# Single replacements in a minibinder against PemK

The starting design is a 74-residue helical minibinder that sits against the Piscirickettsiaceae growth inhibitor PemK mainly through helix 4, with support from helix 1. All structures and binding outcomes here come from computation, not experiment.

Target sequence: MGSLSIGSVVFVHFPFSDLSGSKKRPALVLAVLPKNDVILCQITSKDYADENAIELRQQDFSKGRLIQLSYIRPSKIFTANTSIIEIVVAQVHPRIQQETVDHIERILRS

Starting binder: SSESKERALAFLNEVLKEYPGDKEVREFVRELIEAVEEEDKEKIKETLDKYAGSPNEAIQIIRYLLWSFLDDDD

Modelled complex:
């Protein structure tokens, strides 16, 4: 596993509720907490008409990439243990991290 | 789909440029390019699985990126 930090893009093991299996989904690391906890933000390839979504383009990564056009979804934050993180694949620029936090703040204050 | 094939090939060709001296990465990527050009999904999965045990972090990153991308194309 690569170095885990705020702004890392990771793939996580996300079990399906129907017990048929699990999918590996990209997520943005928003916080690294004590006891191997992290706060993550979902990244999707689909535009869900989410006014708070942040488009991730090739130039928005400081390291690495995703293959397809992707969207950070600030409304889809969750806490997890680092054990669900399978690999670090990229890092976003600090401006993307800040924008994501700003969108989360806006959502929480509304 | 034709768009998915072209995106996958573009990604794989960029990876070749990024790893000019890593023979394992280059071999893996060339096998993937062949399978993608043939649109042979089973061969793609077999190639990804062939390298599942590799300790090479670049190979694992490539595997996760391509697997996730192809999964979404359904």
């Amino acid at each position: 596993m690569g170095s885990l930090s705020i702004g890392s893009v990771v793939f996580v093991h996300f079990p399906f509720s129907d017990l048929s299996g699990s999918k590996k989904r990209p997520a943005l690391v928003l916080a690294v907490l004590p006891k191997n906890d992290v706060i993550l933000c979902q990244i999707t390839s689909k535009d869900y008409a989410d006014e708070n979504a942040i488009e991730l383009r090739q130039q928005d990564f400081s390291k690495g990439r995703l293959i397809q056009l992707s969207y950070i979804r600030p409304s889809k934050i969750f806490t997890a243990n680092t054990s669900i993180i399978e690999i670090v694949v990229a890092q976003v620029h600090p401006r993307i991290q800040q924008e994501t936090v700003d969108h989360i703040e806006r959502i929480l204050r509304s | 789909s034709s768009e998915s094939k072209e995106r996958a090939l573009a990604f794989l060709n960029e990876v070749l440029k990024e790893y000019p001296g890593d023979k394992e990465v280059r071999e893996f990527v060339r096998e993937l390019i062949e399978a993608v050009e043939e649109e042979d999904k089973e061969k793609i999965k077999e190639t990804l699985d062939k390298y599942a045990g590799s300790p090479n972090e670049a190979i694992q990153i490539i595997r996760y990126l391509l697997w996730s991308f192809l999964d979404d194309d359904d």

On binder helix 4, I61 rests against target I87 and V89, and L65 lies among target F11, L66, I67 and V89. Binder Y64 contacts target F11, K24, E86 and I87, hydrogen-bonding to E86. Binder S68 touches target F11, while binder L66 and F69 meet target I67. Flanking these, binder E57 hydrogen-bonds to the backbone of target G2, and binder D72 to target S45 and Q68. From helix 1, binder F11 leans on target R65 and I67, and binder E18 forms a salt bridge with target R65.

Each mutant is made from and compared with the baseline, the best design up to that point. Replacements always refer to the binder.

## L65→F

The predicted verdict on L65→F is a severely impaired binder. The original leucine fits among the hydrophobic side chains of target F11, L66, I67 and V89, whereas the phenylalanine mutant cannot be placed reliably on the target. A rigid ring may suit this space poorly, though there is no dependable structure to confirm it.

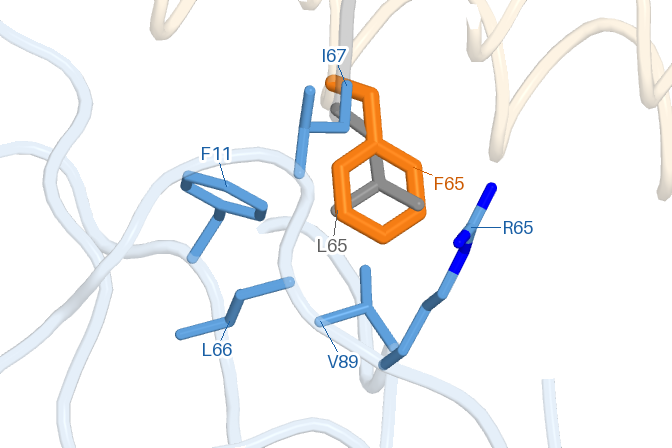
Binder L65→F beside target F11, R65, L66, I67 and V89, with the old side chain gray, the new one orange and target residues blue. Throughout, dashed lines are the polar contacts of just the one model drawn; the text counts only contacts that most of the models share.

## I61→Y

Introduced into the binder, I61→Y compromises predicted affinity. Tyrosine keeps the contact with target V89 but loses I87, and the binder shifts. Helix 1 finds new contacts, while the binder's E18 salt bridge, its E57 hydrogen bond and the contact of its L65 with target F11 disappear. The branched isoleucine seems the better match for this aliphatic strand surface.

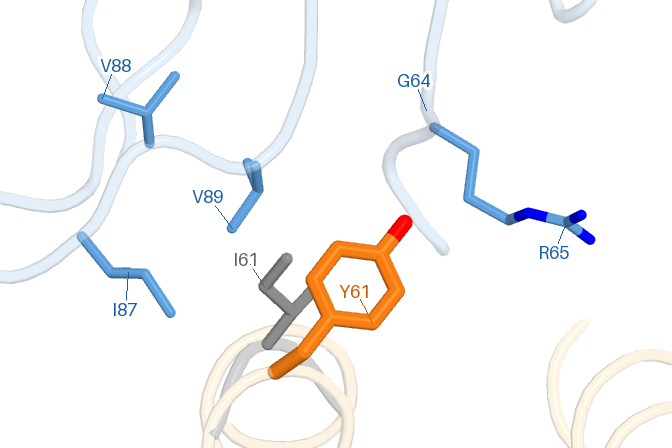
Binder I61→Y with target G64, R65, I87, V88 and V89.

## D72→S

Predicted affinity following D72→S turns out higher. Aspartate hydrogen-bonds to target S45 and Q68, and serine retains only the bond to Q68. Nearby, however, binder S68 gains a hydrogen bond to the backbone of target K24. A small neutral hydroxyl may let the end of helix 4 settle more comfortably, without the cost of shielding a charge from water. This mutant becomes the baseline.

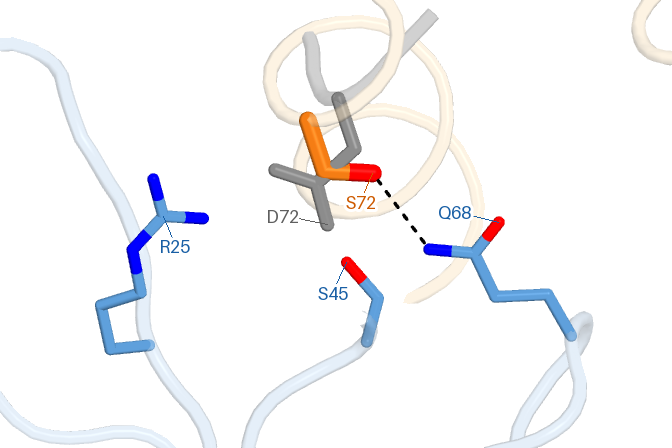
Binder D72→S with target R25, S45 and Q68.

## E57→Q

The E57→Q mutant is predicted to bind much like the baseline. In that baseline, the glutamate touches target M1 and hydrogen-bonds to its backbone, while glutamine only grazes target V88. The attachment to the target's N-terminus thus appears to contribute little. E57 stays.

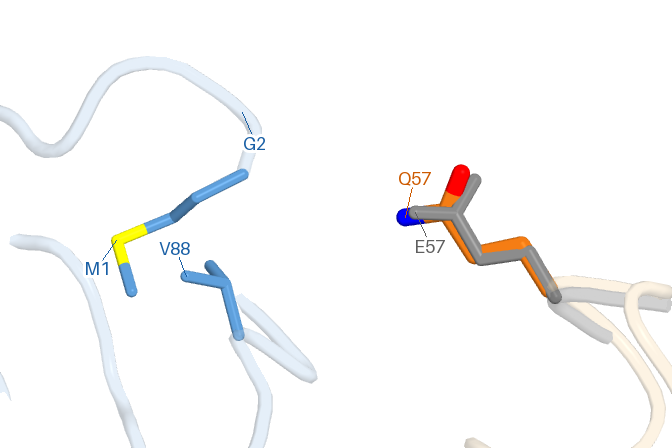
Binder E57→Q with target M1, G2 and V88.

## F11→Y

The binder bearing F11→Y performs like the baseline in the calculations. Either ring lies against target R65 and I67, and the added hydroxyl finds no partner. Binder R7 gains contact with target I67, but binder F69 loses target I67 and Q68, and binder S68 loses its hydrogen bond. The replacement is not kept.

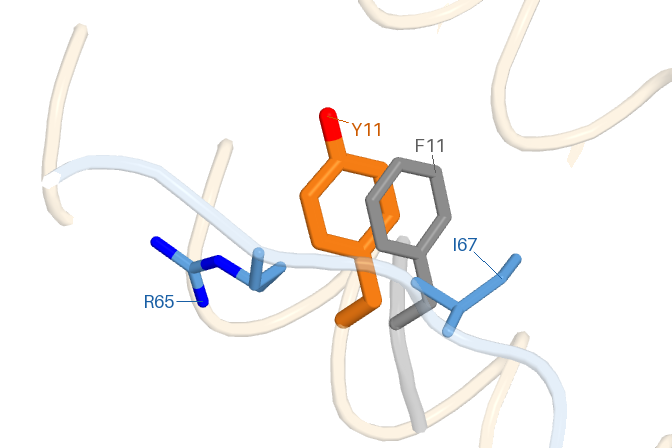
Binder F11→Y with target R65 and I67.

## Y64→W

For Y64→W, the computed verdict is heavily impaired binding. Tyrosine lies against target F11, K24, E86 and I87 and hydrogen-bonds to E86; with tryptophan, no trustworthy binding arrangement emerges. The larger indole may be hard to accommodate over these strands, but that remains a conjecture.

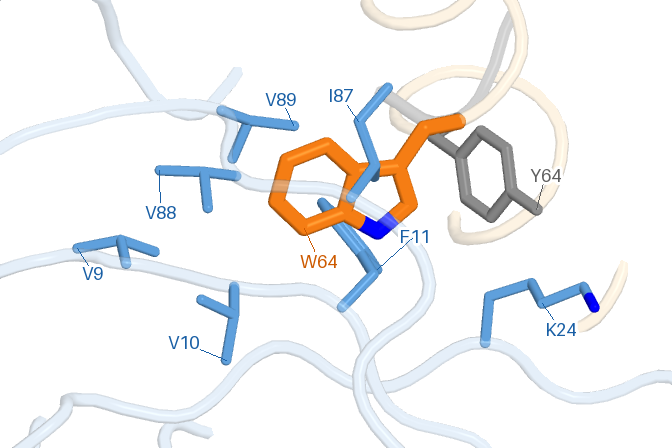
Binder Y64→W, laid onto the earlier design's pose, with target V9, V10, F11, K24, I87, V88 and V89.

## L65→Y

Placed in the binder, L65→Y sharply reduces expected affinity. As with phenylalanine, the leucine's snug hydrophobic contacts give way to a complex whose geometry is uncertain. The two aromatic mutants together suggest that shape matters here, beyond simply offering nonpolar surface.

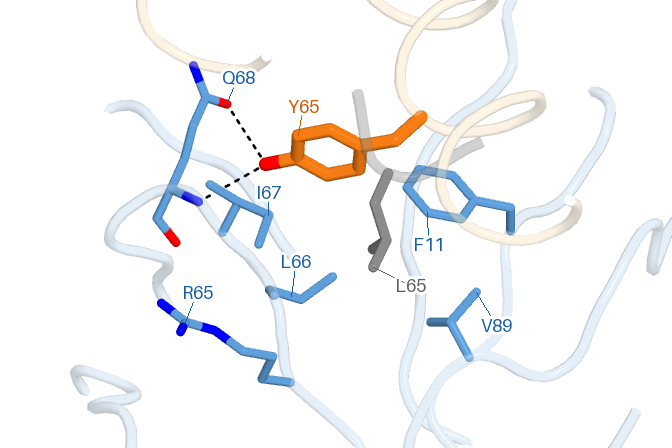
Binder L65→Y with target F11, R65, L66, I67, Q68 and V89.

## E57→R

Modelled affinity after E57→R is essentially unchanged. Arginine gives up the contacts with target M1 and hydrogen-bonds to the backbone of target V88 instead. Acidic, neutral and basic side chains all fare alike, so this edge position seems indifferent to charge. The baseline keeps its glutamate.

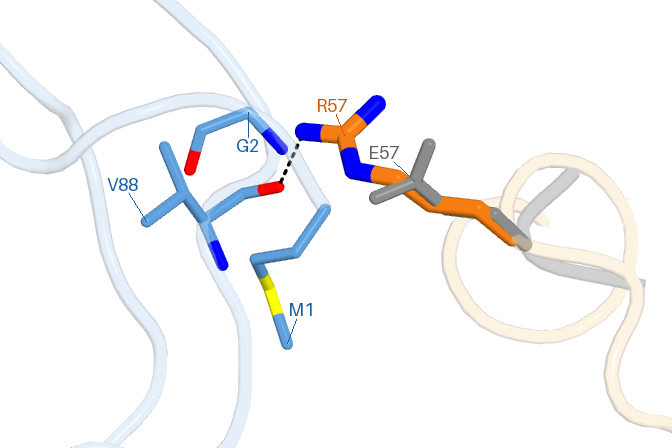
Binder E57→R with target M1, G2 and V88.

## S68→Y

The S68→Y mutant is predicted to be a stronger binder than the baseline. Serine touches target F11 and hydrogen-bonds to the backbone of target K24. Tyrosine gives up that bond but reaches across target F11, P26, S45, L66 and Q68. It hydrogen-bonds to target S70 and the backbone of target S45, while its own backbone bonds to target Q68.

Binder R7 also gains contact with target I67 and Q68, although binder L65 loses target F11. The likely benefit is that the ring fills space serine left empty while its hydroxyl finds polar partners. This mutant, carrying D72→S + S68→Y, becomes the baseline.

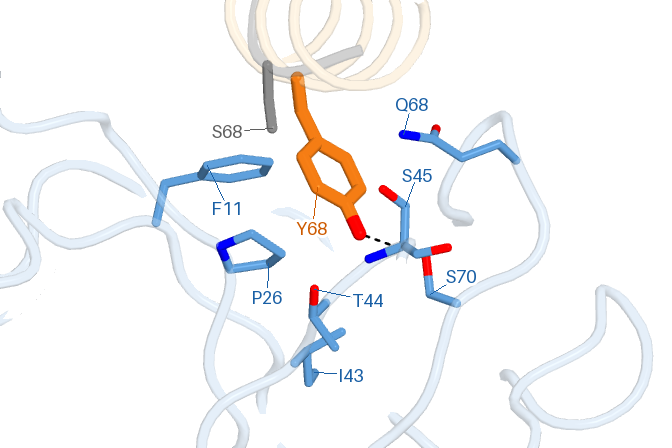
Binder S68→Y with target F11, P26, I43, T44, S45, Q68 and S70.

## S4→H

With S4→H, the binder is expected to perform on a par with the baseline. Neither serine nor histidine at this early helix 1 position makes a persistent contact with the target, which is consistent with the lack of effect. S4 is retained.

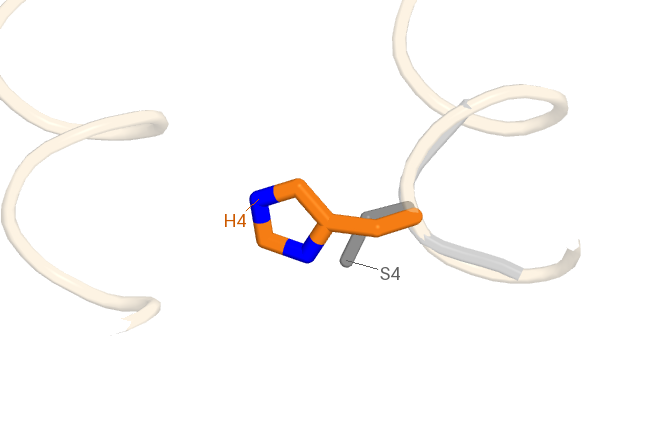
Binder S4→H, with no target residue near enough to be drawn.

## Y64→F

The prediction for Y64→F is an equivalent binder. Removing the hydroxyl abolishes the hydrogen bond to target E86, but the ring still rests on target F11, E86 and I87 and also touches K24. That bond therefore appears dispensable, perhaps because water can satisfy the glutamate equally well. The baseline keeps tyrosine.

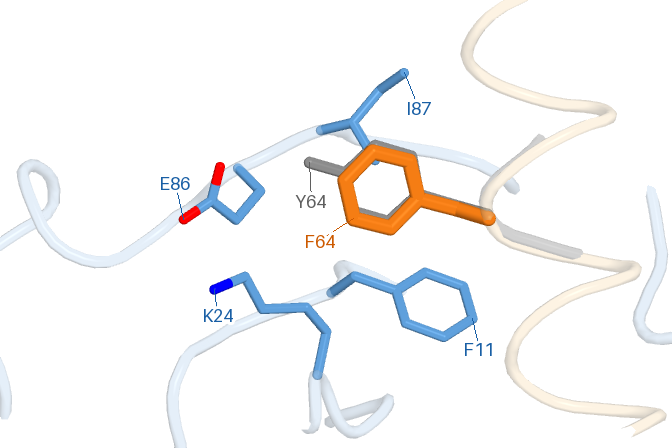
Binder Y64→F with target F11, K24, E86 and I87.

## I61→S

Introducing I61→S lowers computed affinity. Isoleucine covers target M1, I87 and V89, whereas serine merely brushes I87, V88 and V89. Binder L65 regains target F11, apparently without making up the loss. Since both tyrosine and serine fall short, the site seems to favor a medium-sized aliphatic side chain.

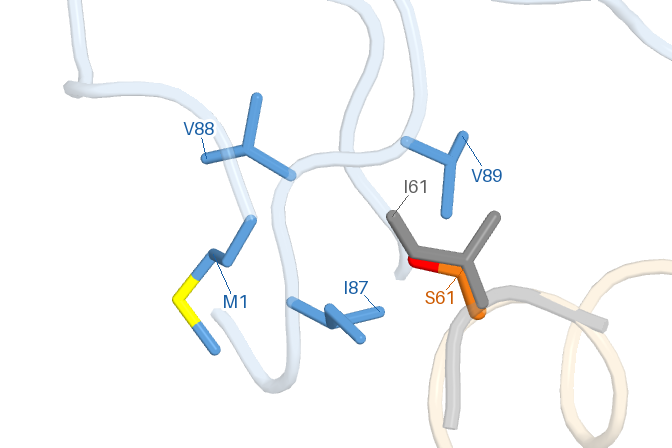
Binder I61→S with target M1, I87, V88 and V89.

## L65→R

Predicted affinity following L65→R is much lower. In this baseline, leucine contacts target R65, L66, I67 and V89. Arginine hydrogen-bonds to the backbones of target R65 and V89 but keeps nonpolar contact only with I67. Helix 1 also loosens, as binder R7 loses target Q68 and binder F11 loses target R65. The new bonds probably cannot repay the lost packing and the burial of a charge.

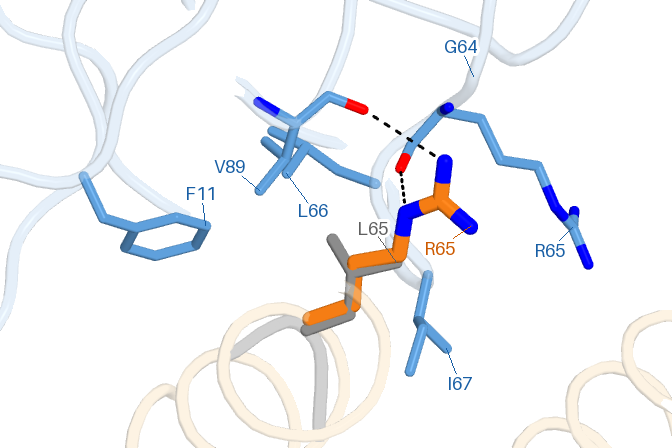
Binder L65→R with target F11, G64, R65, L66, I67 and V89.

## L65→S

The L65→S mutant is modelled as a far weaker binder than the baseline. Of the leucine's partners, serine reaches only target I67. Binder L66 also loses target I67, and binder R7 and F69 lose target Q68. A short polar side chain likely leaves the hydrophobic site underfilled and its neighbors less well seated.

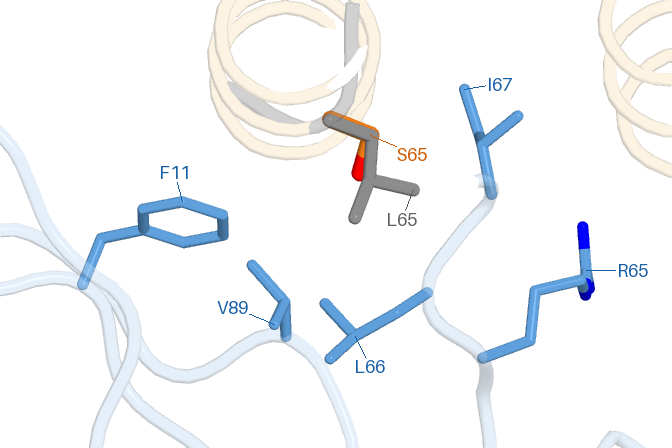
Binder L65→S with target F11, R65, L66, I67 and V89.

## Y64→A

The binder bearing Y64→A roughly matches the baseline in predicted binding. Alanine still touches target F11 but loses target E86 and I87, along with the hydrogen bond. Despite its broad contacts, the ring seems unnecessary in this background, possibly because binder Y68 also covers target F11. The replacement is not carried forward.

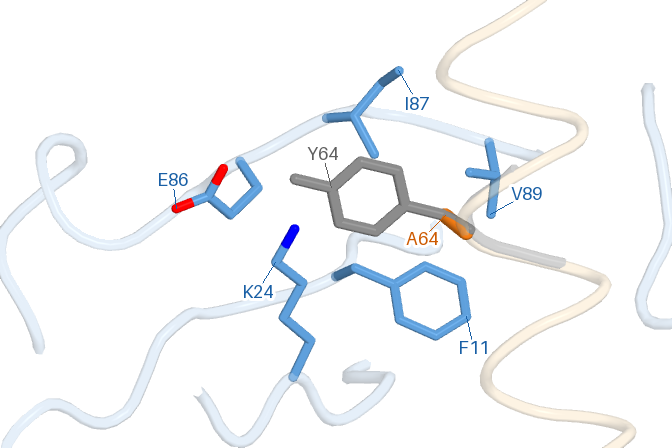
Binder Y64→A with target F11, K24, E86, I87 and V89.

## L65→D

The computed verdict on L65→D is an impaired binder. Aspartate touches target L66 and I67 and hydrogen-bonds to the I67 backbone, but loses target R65 and V89. Binder S72 also gives up its hydrogen bonds to target S45 and Q68, both present in this baseline. A carboxylate is probably a poor fit for so nonpolar a site, although the contacts do not explain why it costs less than serine or arginine.

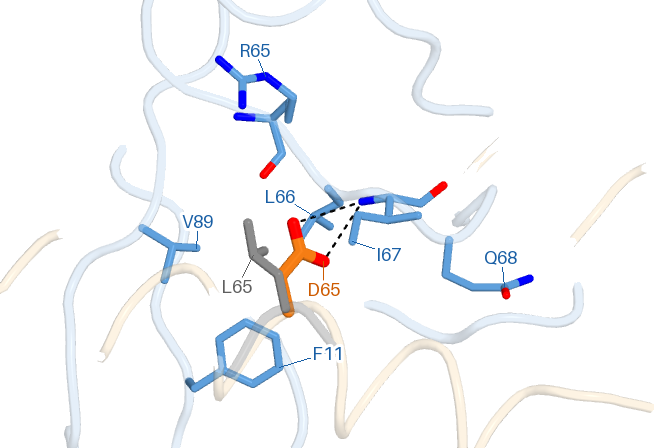
Binder L65→D with target F11, R65, L66, I67, Q68 and V89.

## Y64→N

Once in the binder, Y64→N drastically reduces predicted affinity. The mutant has no reliable placement on the target, so its contacts cannot be compared. Loss of the ring is not a sufficient explanation, because alanine is tolerated. Asparagine's low helix propensity, or a polar amide next to target F11, could be responsible.

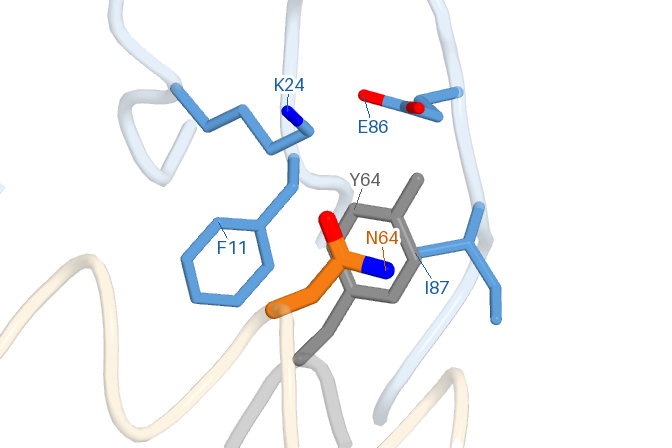
Binder Y64→N with target F11, K24, E86 and I87.

## L65→Y in the Y68 background

Expected affinity after L65→Y, now made alongside binder Y68, is far lower. This time the complex can be modelled: tyrosine touches all the leucine's partners and adds hydrogen bonds to the backbones of target R65 and V89. However, binder R7 loses target I67, and binder S72 loses its bond to target S45. These changes hardly explain so large a drop, but the ring may fit only at the expense of the surrounding interface.

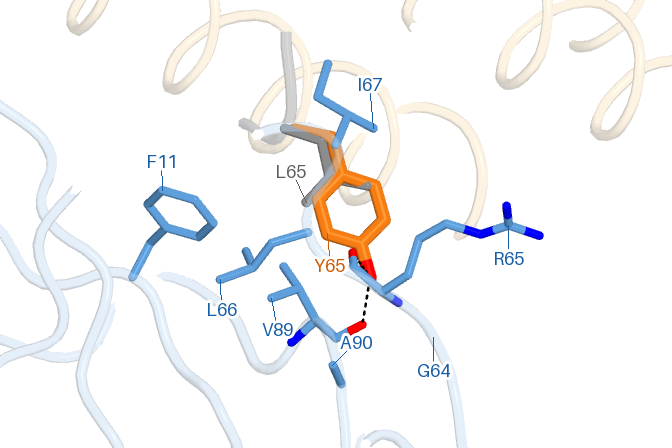
Binder L65→Y with target F11, G64, R65, L66, I67, V89 and A90.

## S72→T

The S72→T mutant is no different from the baseline in predicted binding. Threonine keeps the hydrogen bond to target Q68 and touches target S45 without bonding to it. Either small, neutral hydroxyl side chain appears adequate, and serine stays.

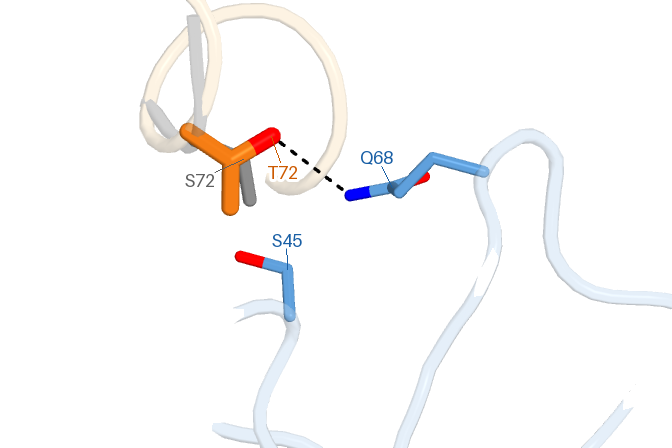
Binder S72→T with target S45 and Q68.

## The final design

The best design carries D72→S + S68→Y. It is predicted to bind far better than the starting design, and its interface is modelled with confidence. It also shows binder W67 against target K24 and a salt bridge between binder D71 and target K23.

Final binder: SSESKERALAFLNEVLKEYPGDKEVREFVRELIEAVEEEDKEKIKETLDKYAGSPNEAIQIIRYLLWYFLDSDD

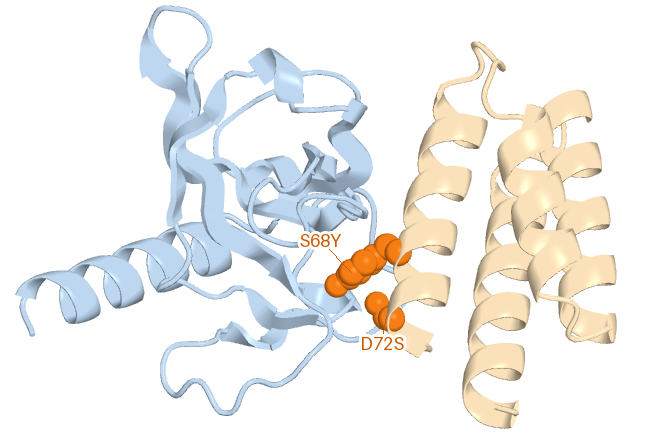
The final complex, with the target pale blue, the binder pale orange and side chains that differ from the start as orange spheres.

## What PemK wants from a binder

The predictions favor a helix anchored by aliphatic side chains: leucine at binder position 65, against target L66, I67 and V89, and isoleucine at position 61, against target I87 and V89. Every aromatic, small polar or charged replacement tried at these positions lowers predicted binding, even when it adds hydrogen bonds.

Bulk is favored at binder position 68, where tyrosine covers target F11 and P26 and hydrogen-bonds to target S45 and S70. At position 72, near target S45 and Q68, serine is preferred to aspartate, and threonine serves about as well as serine.

Binder position 64 accepts tyrosine, phenylalanine or alanine, but the predictions argue strongly against tryptophan and asparagine. Position 11 takes either phenylalanine or tyrosine, and positions 4 and 57 are indifferent to the replacements tried. Overall, the modelled target favors an undisturbed aliphatic anchor, with a tyrosine and a small neutral hydroxyl farther along the same helix.